# Tuning a minibinder against a transcription activator effector binding protein

The target, a transcription activator effector binding protein from Pseudomonadota: MQIKETPDMWALRLTKRLCIPEVKQAAQECGRIIENAIASADLTPSGPWLFIAQNLPKTGKMPFDWAICRPIERPNGYRGAIELVHLEPIIVASAVHQGSLRTLFTQGYAPLVAEIERSRHVFSGESREVYHDWNGPGAAYQRIEIQFGLSR

The starting minibinder, 79 residues long: MTEAEREFRDFKRLIRSYAREVGSPKALRYANRLIRAVRRAGGSRNFIASAWYTFNLFGSRLDQMEDEDEDEDEDEDDE

Co-folded model of the target and the binder:
Amino acid sequence: MQIKETPDMWALRLTKRLCIPEVKQAAQECGRIIENAIASADLTPSGPWLFIAQNLPKTGKMPFDWAICRPIERPNGYRGAIELVHLEPIIVASAVHQGSLRTLFTQGYAPLVAEIERSRHVFSGESREVYHDWNGPGAAYQRIEIQFGLSR
Amino acid sequence: MTEAEREFRDFKRLIRSYAREVGSPKALRYANRLIRAVRRAGGSRNFIASAWYTFNLFGSRLDQMEDEDEDEDEDEDDE
């Protein structure tokens, strides 16, 4: 676990209120939309894809606020339909998972949550996944950074 | 029964139901692996939510993946 401040970023963002089983399809669709917007406006990606969730639900039937972001270099005069946002730094507890999705919970999420819960830190309700290396869902190697926002 | 115990029982029921809808025995085995890991970790809301999210990323796709990748997922149900 690493406690750190996230970088100050400009990004194109799409947001949805959805249930967890809907995330896969939403990410594919919204990802294509953001890629098309980047190409159409001649924008320059500056970082990896980022999912942001507010208050991950305890059931697959409970909706939550979800966003997909692509960091870009700050544009001048952007007028596209996709929201341009300034993601301000937040304090997160972070762990980088290197391996398959099959072990993401047991080797990534579970150890990180356990360490936060043993600490004096308080979850803010925001969580992020940073897809540093994504090789498809069945690949033996991914590099996914899990970030839980902290309110102190 | 405490609220936390009730929430964990509901989690087990719902994630197994989702795994059965996927229609792959590997999805159910993966769900049971997550159930055991959540119990071992303490069963708090953040563990349950994270397990659901990771099931969506991996377990829901097991019917579309090759079977020969992994066969050491022999985890039993929780005790």
């Amino acid at each position: 676990m690493q406690i750190k401040e996230t970088p100050d970023m400009w990004a194109l963002r799409l947001t949805k209120r959805l249930c967890i089983p809907e995330v896969k399809q939403a990410a594919q669709e919204c990802g294509r939309i953001i890629e098309n917007a980047i190409a159409s406006a001649d924008l320059t990606p500056s970082g990896p894809w980022l999912f942001i969730a507010q208050n991950l639900p305890k059931t697959g039937k409970m909706p939550f606020d979800w966003a997909i972001c692509r960091p870009i270099e700050r544009p001048n005069g952007y007028r596209g339909a996709i929201e341009l946002v300034h993601l301000e730094p937040i304090i997160v507890a972070s762990a980088v998972h290197q391996g398959s999705l099959r072990t993401l919970f047991t080797q990534g999420y579970a150890p990180l949550v356990a360490e936060i819960e043993r600490s004096r830190h308080v979850f803010s309700g925001e969580s992020r996944e940073v897809y540093h290396d994504w090789n498809g869902p069945g690949a033996a190697y991914q590099r996914i950074e899990i970030q839980f926002g902290l309110s102190r | 029964m405490t609220e936390a115990e009730r929430e964990f029982r509901d989690f087990k029921r719902l994630i197994r139901s989702y795994a059965r809808e996927v229609g792959s025995p590997k999805a159910l085995r993966y769900a049971n692996r997550l159930i055991r890991a959540v119990r071992r970790a303490g069963g708090s809301r953040n563990f349950i939510a994270s397990a659901w999210y990771t099931f969506n990323l991996f377990g829901s796709r097991l019917d579309q993946m090759e079977d020969e990748d992994e066969d050491e997922d022999e985890d039993e149900d929780d005790e």

The binder's third helix lies across a largely hydrophobic site that includes target I20, V23, L56, F105, Y109 and V113, with charged K24, K58, R102 and E117 nearby. Its second helix also meets target F105, while its first reaches the target loop carrying K58 and T59.

All structures and binding effects here are computed, and none has been tested experimentally. Each variant builds on the current lead, initially the starting design, and mutations always refer to the binder.

1. R to Q at position 61 replaces a third-helix arginine that touches target K24 and P137. The prediction is that the variant binds no differently, so the lead stays. Glutamine keeps both contacts, suggesting that they do not require a positive charge.

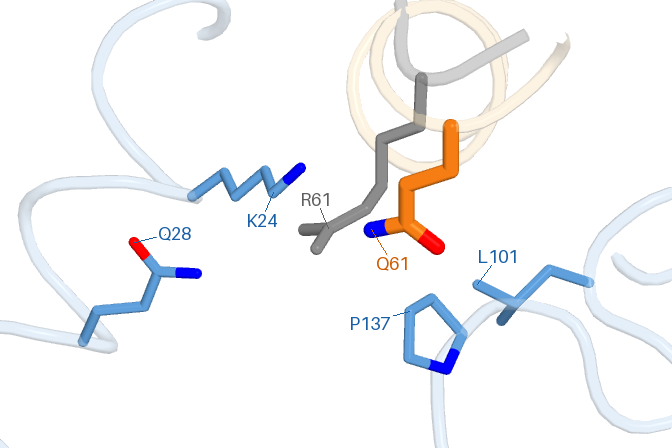
R to Q at position 61, with the old side chain gray, the new one orange and target K24, Q28, L101 and P137 blue. Here and below, any dashes link polar atoms that lie close in one sampled model; a bond that most other predictions lack is treated as absent in the text.

2. A to Y at position 37 enlarges a second-helix residue resting against target F105. Following this mutation, the complex is predicted to be less stable, and alanine stays. No reliable pose emerges, so crowding by the tyrosine ring is only a plausible explanation.

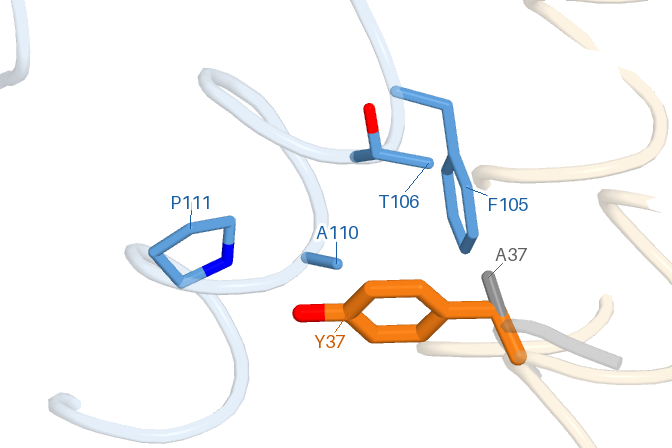
A to Y at position 37, beside target F105, T106, A110 and P111.

3. A to Q at position 51 comes with R to A at position 61, both in the third helix. Binder A51 touches target F105, and R61 meets target K24 and P137. The pair reduces predicted binding and is dropped. The variant cannot be placed with confidence. Glutamine may be too large or polar beside target F105, but neither mutation is tested alone.

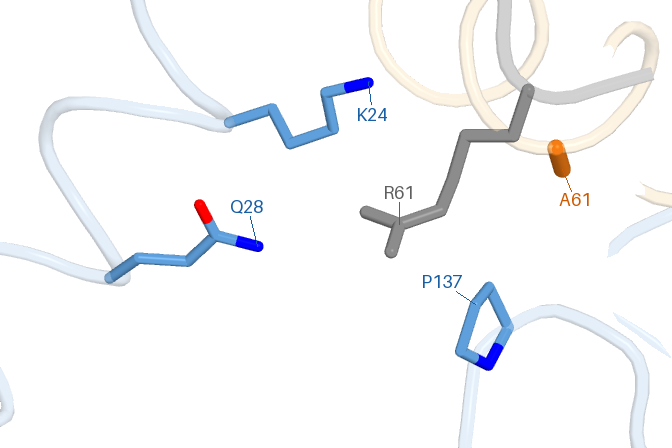
R to A at position 61, overlaid on the earlier design's pose, with target K24, Q28 and P137.

4. V to N at position 38 alters another second-helix contact with target F105. It yields a looser binder in the prediction, so valine stays. The modeled pose is uncertain, though a polar amide is probably a poorer partner for the aromatic ring than valine's methyl groups.

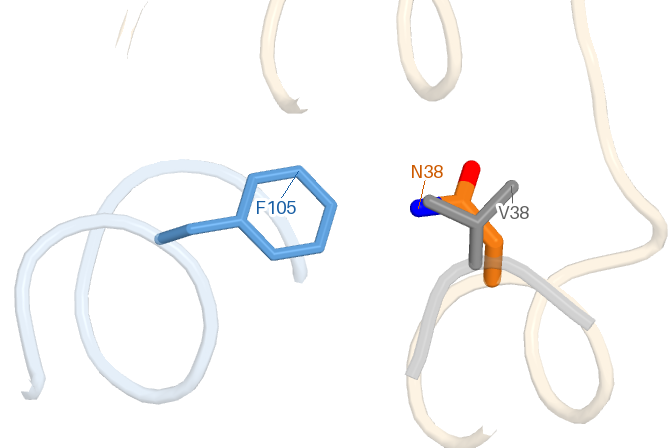
V to N at position 38, beside target F105.

5. W to L at position 52 replaces a third-helix tryptophan that touches target T59 and G60 and hydrogen-bonds to the backbone of target K58. Set against the current lead, this variant is a stronger predicted binder and takes over. Leucine gives up the hydrogen bond and nestles against target K58 and T59, while binder F58 gains target L104 and W134. The smaller side chain may let the helix settle more comfortably.

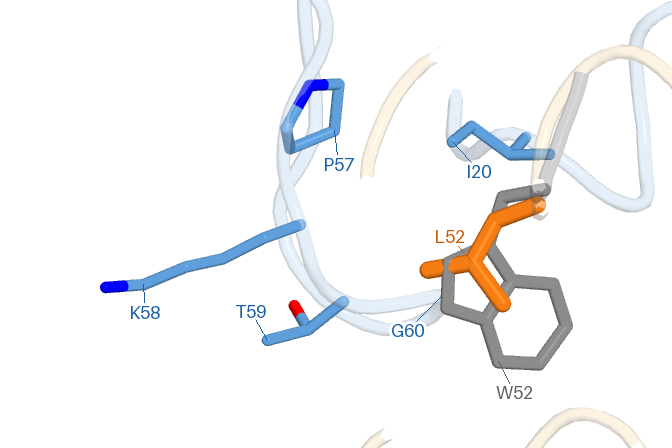
W to L at position 52, with target I20, K58, T59 and G60.

6. L to Y at position 57 changes a third-helix residue that only grazes target V23, K24, F51, E129 and Y131. Affinity is expected to fall, so leucine stays. Tyrosine makes no firmer contact, and binder F58 loses target W134, suggesting that the added bulk disturbs neighboring packing.

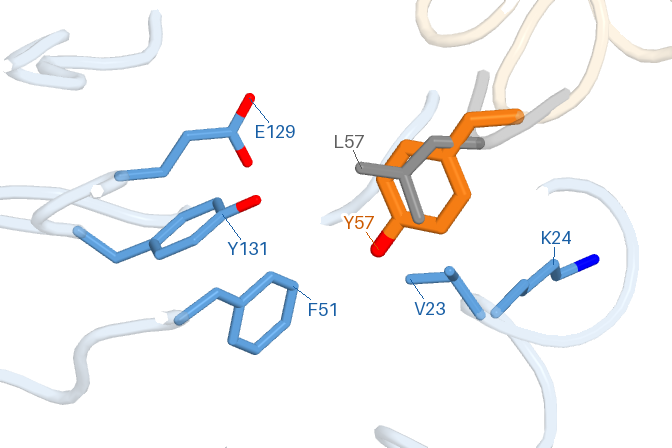
L to Y at position 57, among target V23, K24, F51, E129 and Y131.

7. R to D at position 61 reverses the charge of a residue lying against target P137 and the positively charged target K24. The variant is predicted to bind far better and becomes the lead. Aspartate forms a salt bridge with that lysine and keeps the proline contact, while binder Y53 gains target F64 and W66. Since neutral glutamine made little difference earlier, the benefit probably comes from adding attraction more than from removing repulsion.

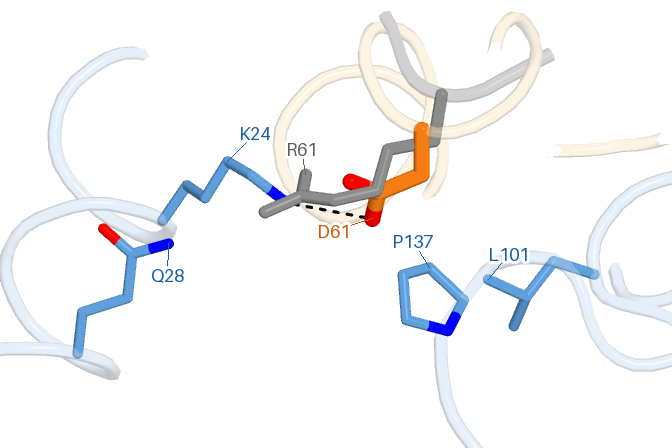
R to D at position 61, with target K24, Q28, L101 and P137.

8. Y to I at position 53 comes with N to E at position 56, midway along the third helix. The tyrosine touches target V23, L56 and F64 and hydrogen-bonds to target W66 and E129; the asparagine meets target I20 and P21. After these mutations, the modeled complex is far less stable, and the lead stands. Isoleucine reaches only target I20 and V23, while glutamate keeps asparagine's partners. Losing the tyrosine's ring and hydroxyl is the likelier cause, though the new charge could contribute.

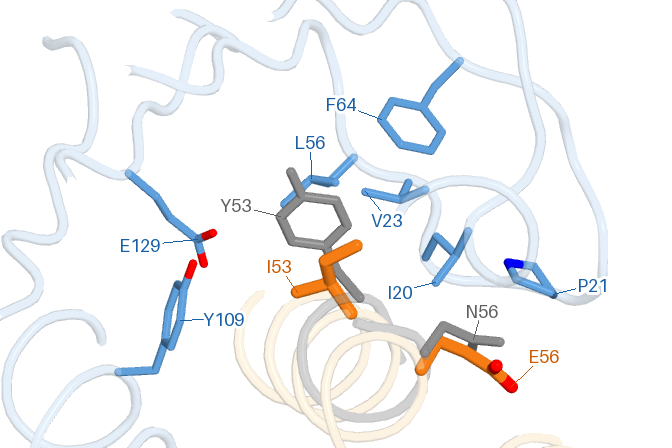
Y to I at position 53 and N to E at position 56, with target I20, P21, V23, L56, F64 and E129.

9. L to E at position 14 comes with F to L at position 47. The first-helix leucine touches target T59, and the third-helix phenylalanine spans target A110, V113, A114 and E117. Together the mutations boost predicted binding, and both carry forward. Binder E14 hydrogen-bonds to target T59 and the backbone of target G60, while binder L47 retains target A110 and V113. A polar partner may suit this loop, but the credit cannot be divided.

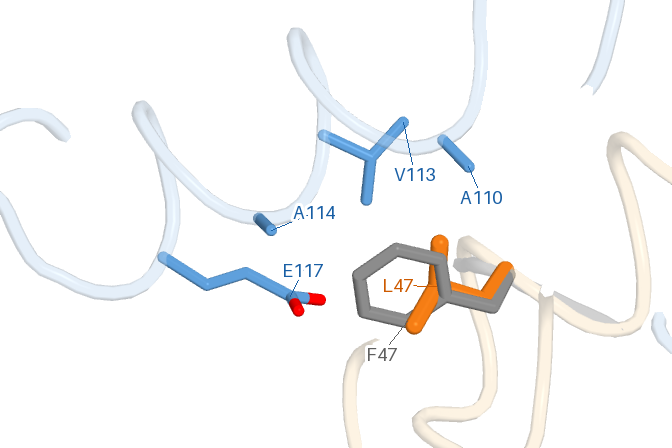
F to L at position 47, beside target A110, V113, A114 and E117.

10. L to W at position 47 comes with A to W at position 51. The leucine touches target A110 and V113, and the alanine target F105. The pair yields a much looser predicted binder and is discarded. Both tryptophans lean on target F105, and binder N46 loses its hydrogen bond to target E117. There is probably too little room for both rings.

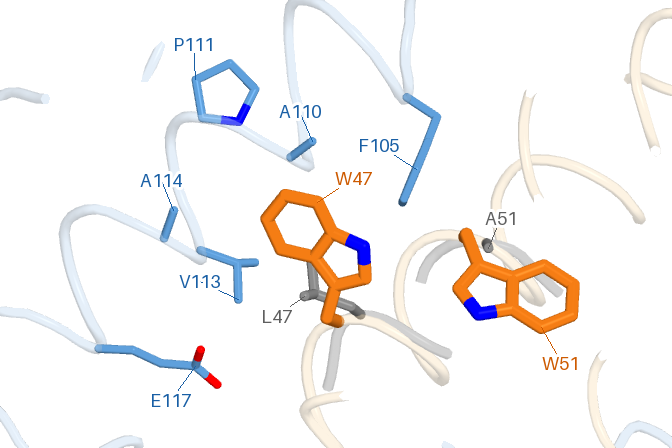
L to W at position 47 and A to W at position 51, with target F105, A110, V113 and E117.

11. D to E at position 67 lengthens a residue in the binder's tail that just brushes target R102. Compared with the current lead, the variant is an equivalent binder in the prediction and is not kept. Glutamate finds no lasting partner, so this side chain probably contributes little.

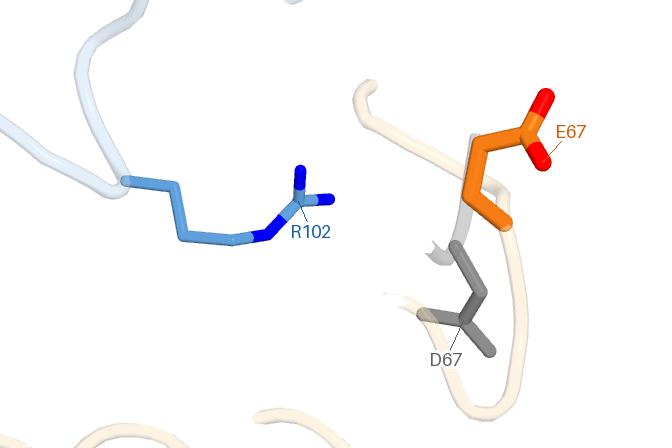
D to E at position 67, near target R102.

12. L to M at position 34 swaps a second-helix residue lying against target F105. Affinity is expected to stay put, and leucine remains. Methionine touches the same ring, suggesting that either medium-sized hydrophobic side chain serves.

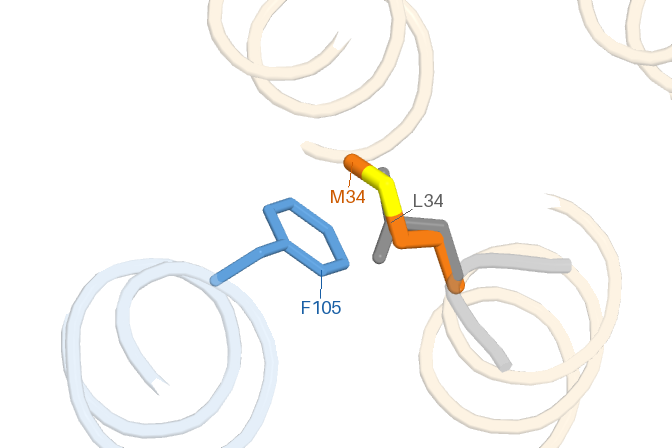
L to M at position 34, beside target F105.

13. N to V at position 46, early in the third helix, replaces a residue that hydrogen-bonds to target E117 and touches target F123. The variant is predicted to bind about as well, leaving the lead unchanged. Valine meets target V113, F123 and F148, so hydrophobic contact may offset the lost bond.

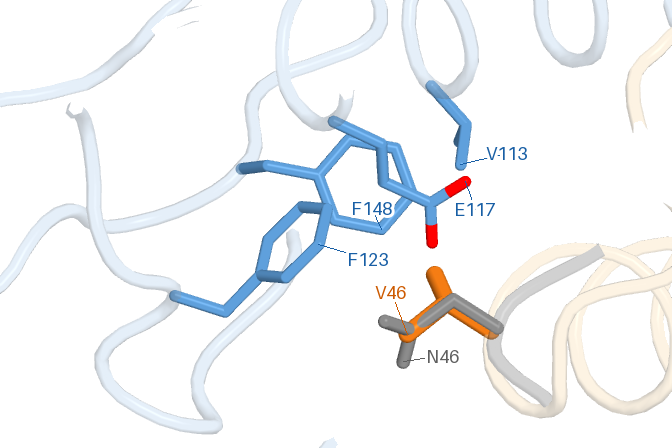
N to V at position 46, among target V113, E117, F123 and F148.

14. L to N at position 52 comes with E to Q at position 66. The leucine touches target I20, K58 and T59, while the tail glutamate's backbone hydrogen-bonds to target R102. With both mutations, the computed complex is less stable, and neither is kept. Asparagine trades leucine's packing for a hydrogen bond to the backbone of target K58, and glutamine holds no consistent contact. Tryptophan made that bond too, hinting that leucine's fit matters more, though the tail mutation may share the blame.

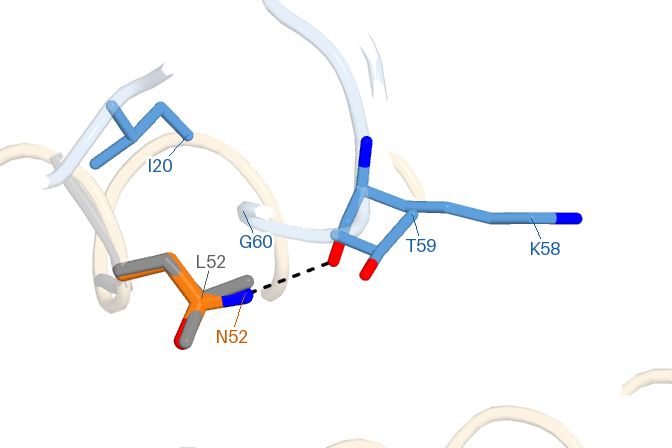
L to N at position 52, with target I20, K58, T59 and G60.

15. L to I at position 47 comes with D to V at position 61. The leucine touches target A110 and V113; the aspartate pairs with target K24 and touches target P137. The combination reduces predicted binding and is dropped. Isoleucine keeps only target V113, and valine only target P137. The lost salt bridge is the likelier cause given variant 7, although isoleucine may also cost something.

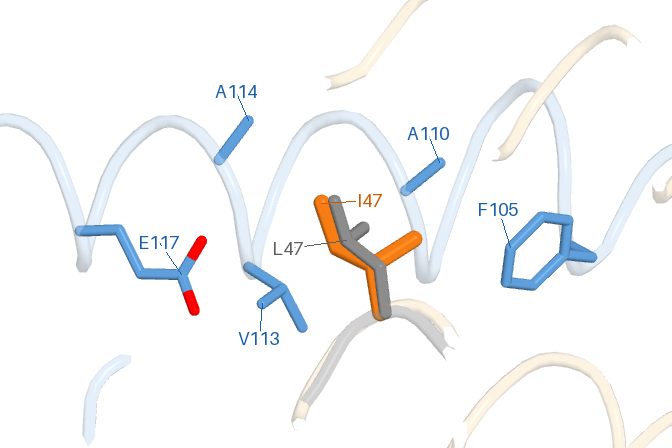
L to I at position 47, with target F105, A110, V113, A114 and E117.

16. N to S at position 46 shortens the residue that meets target E117 and F123. It yields a binder predicted to match the current lead, which stays. Serine only skims target V113, E117 and F123. With valine also tolerated, asparagine's hydrogen bond appears dispensable even without extra packing.

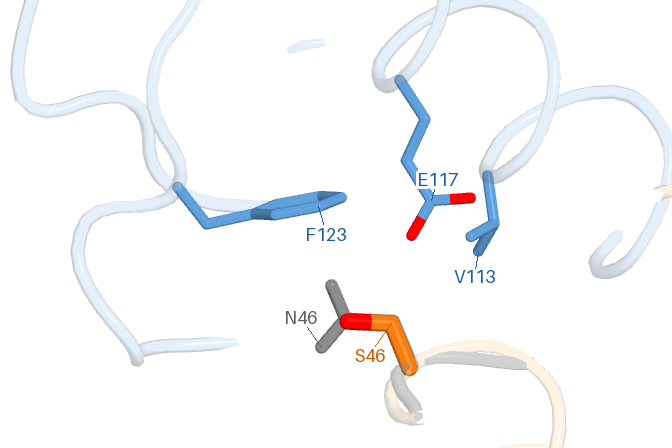
N to S at position 46, near target V113, E117 and F123.

17. R to L at position 33 replaces a second-helix arginine touching target T106 and the like-charged target R102. Beside the current lead, this variant is computed to be an equivalent binder and is not adopted. Leucine keeps only the threonine contact. Relief from repulsion may balance the lost packing, or both may be minor.

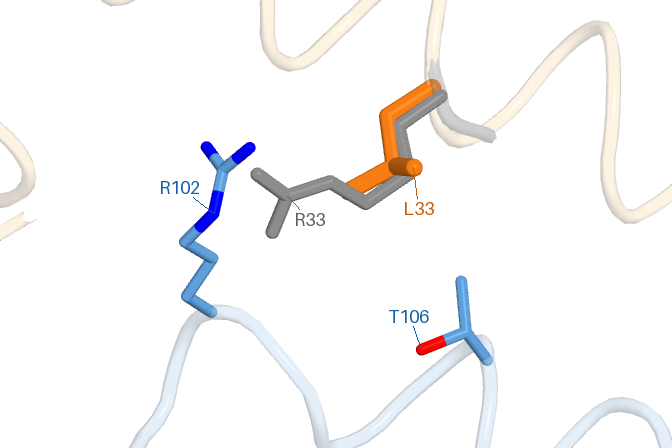
R to L at position 33, with target R102 and T106.

18. R to T at position 45 shortens a residue at the start of the third helix that rests against target K58. Affinity is expected to hold steady, and arginine stays. Threonine maintains the contact, so neither length nor charge seems essential here.

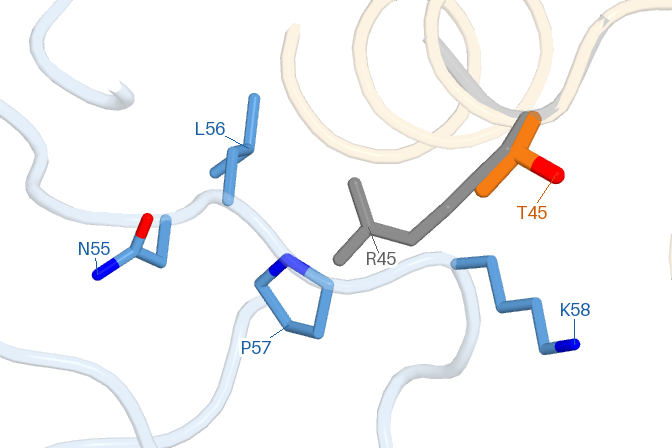
R to T at position 45, beside target N55, L56, P57 and K58.

The best design overall is variant 9, predicted to bind far better than the start, with a confidently modeled interface. It carries L to E at position 14, F to L at position 47, W to L at position 52 and R to D at position 61.

Its sequence: MTEAEREFRDFKREIRSYAREVGSPKALRYANRLIRAVRRAGGSRNLIASALYTFNLFGSDLDQMEDEDEDEDEDEDDE

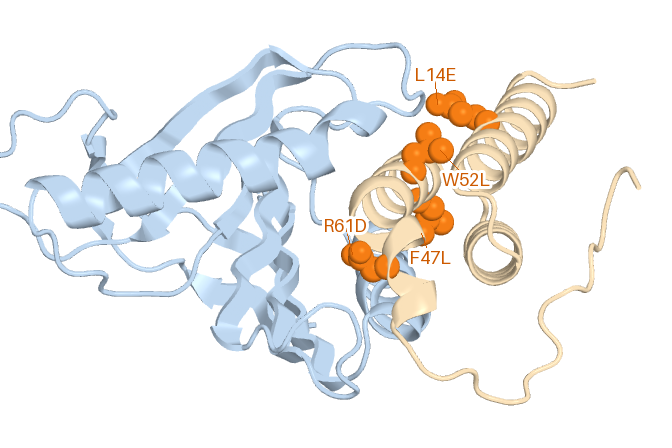
The final complex, with the target pale blue, the binder pale orange and side chains that differ from the start as orange spheres.

The predictions favor a binder whose third helix carries the interface through closely fitted hydrophobic residues and a well-placed negative charge. The clearest preferences are aspartate at position 61, opposite target K24, and leucine at 52, against target I20, K58 and T59. Paired mutations lend less direct support to tyrosine at 53, reaching target W66 and E129, to glutamate at 14, bonding with the target loop, and to leucine at 47.

Around target F105, the predictions favor small or medium nonpolar side chains: alanine at binder positions 37 and 51, valine at 38, and leucine or methionine at 34. Positions 33, 45, 46 and 67 tolerate the substitutions tried. The modeled results argue against tyrosine at 37 or 57, tryptophans at both 47 and 51, asparagine at 38, and giving up the salt bridge at 61.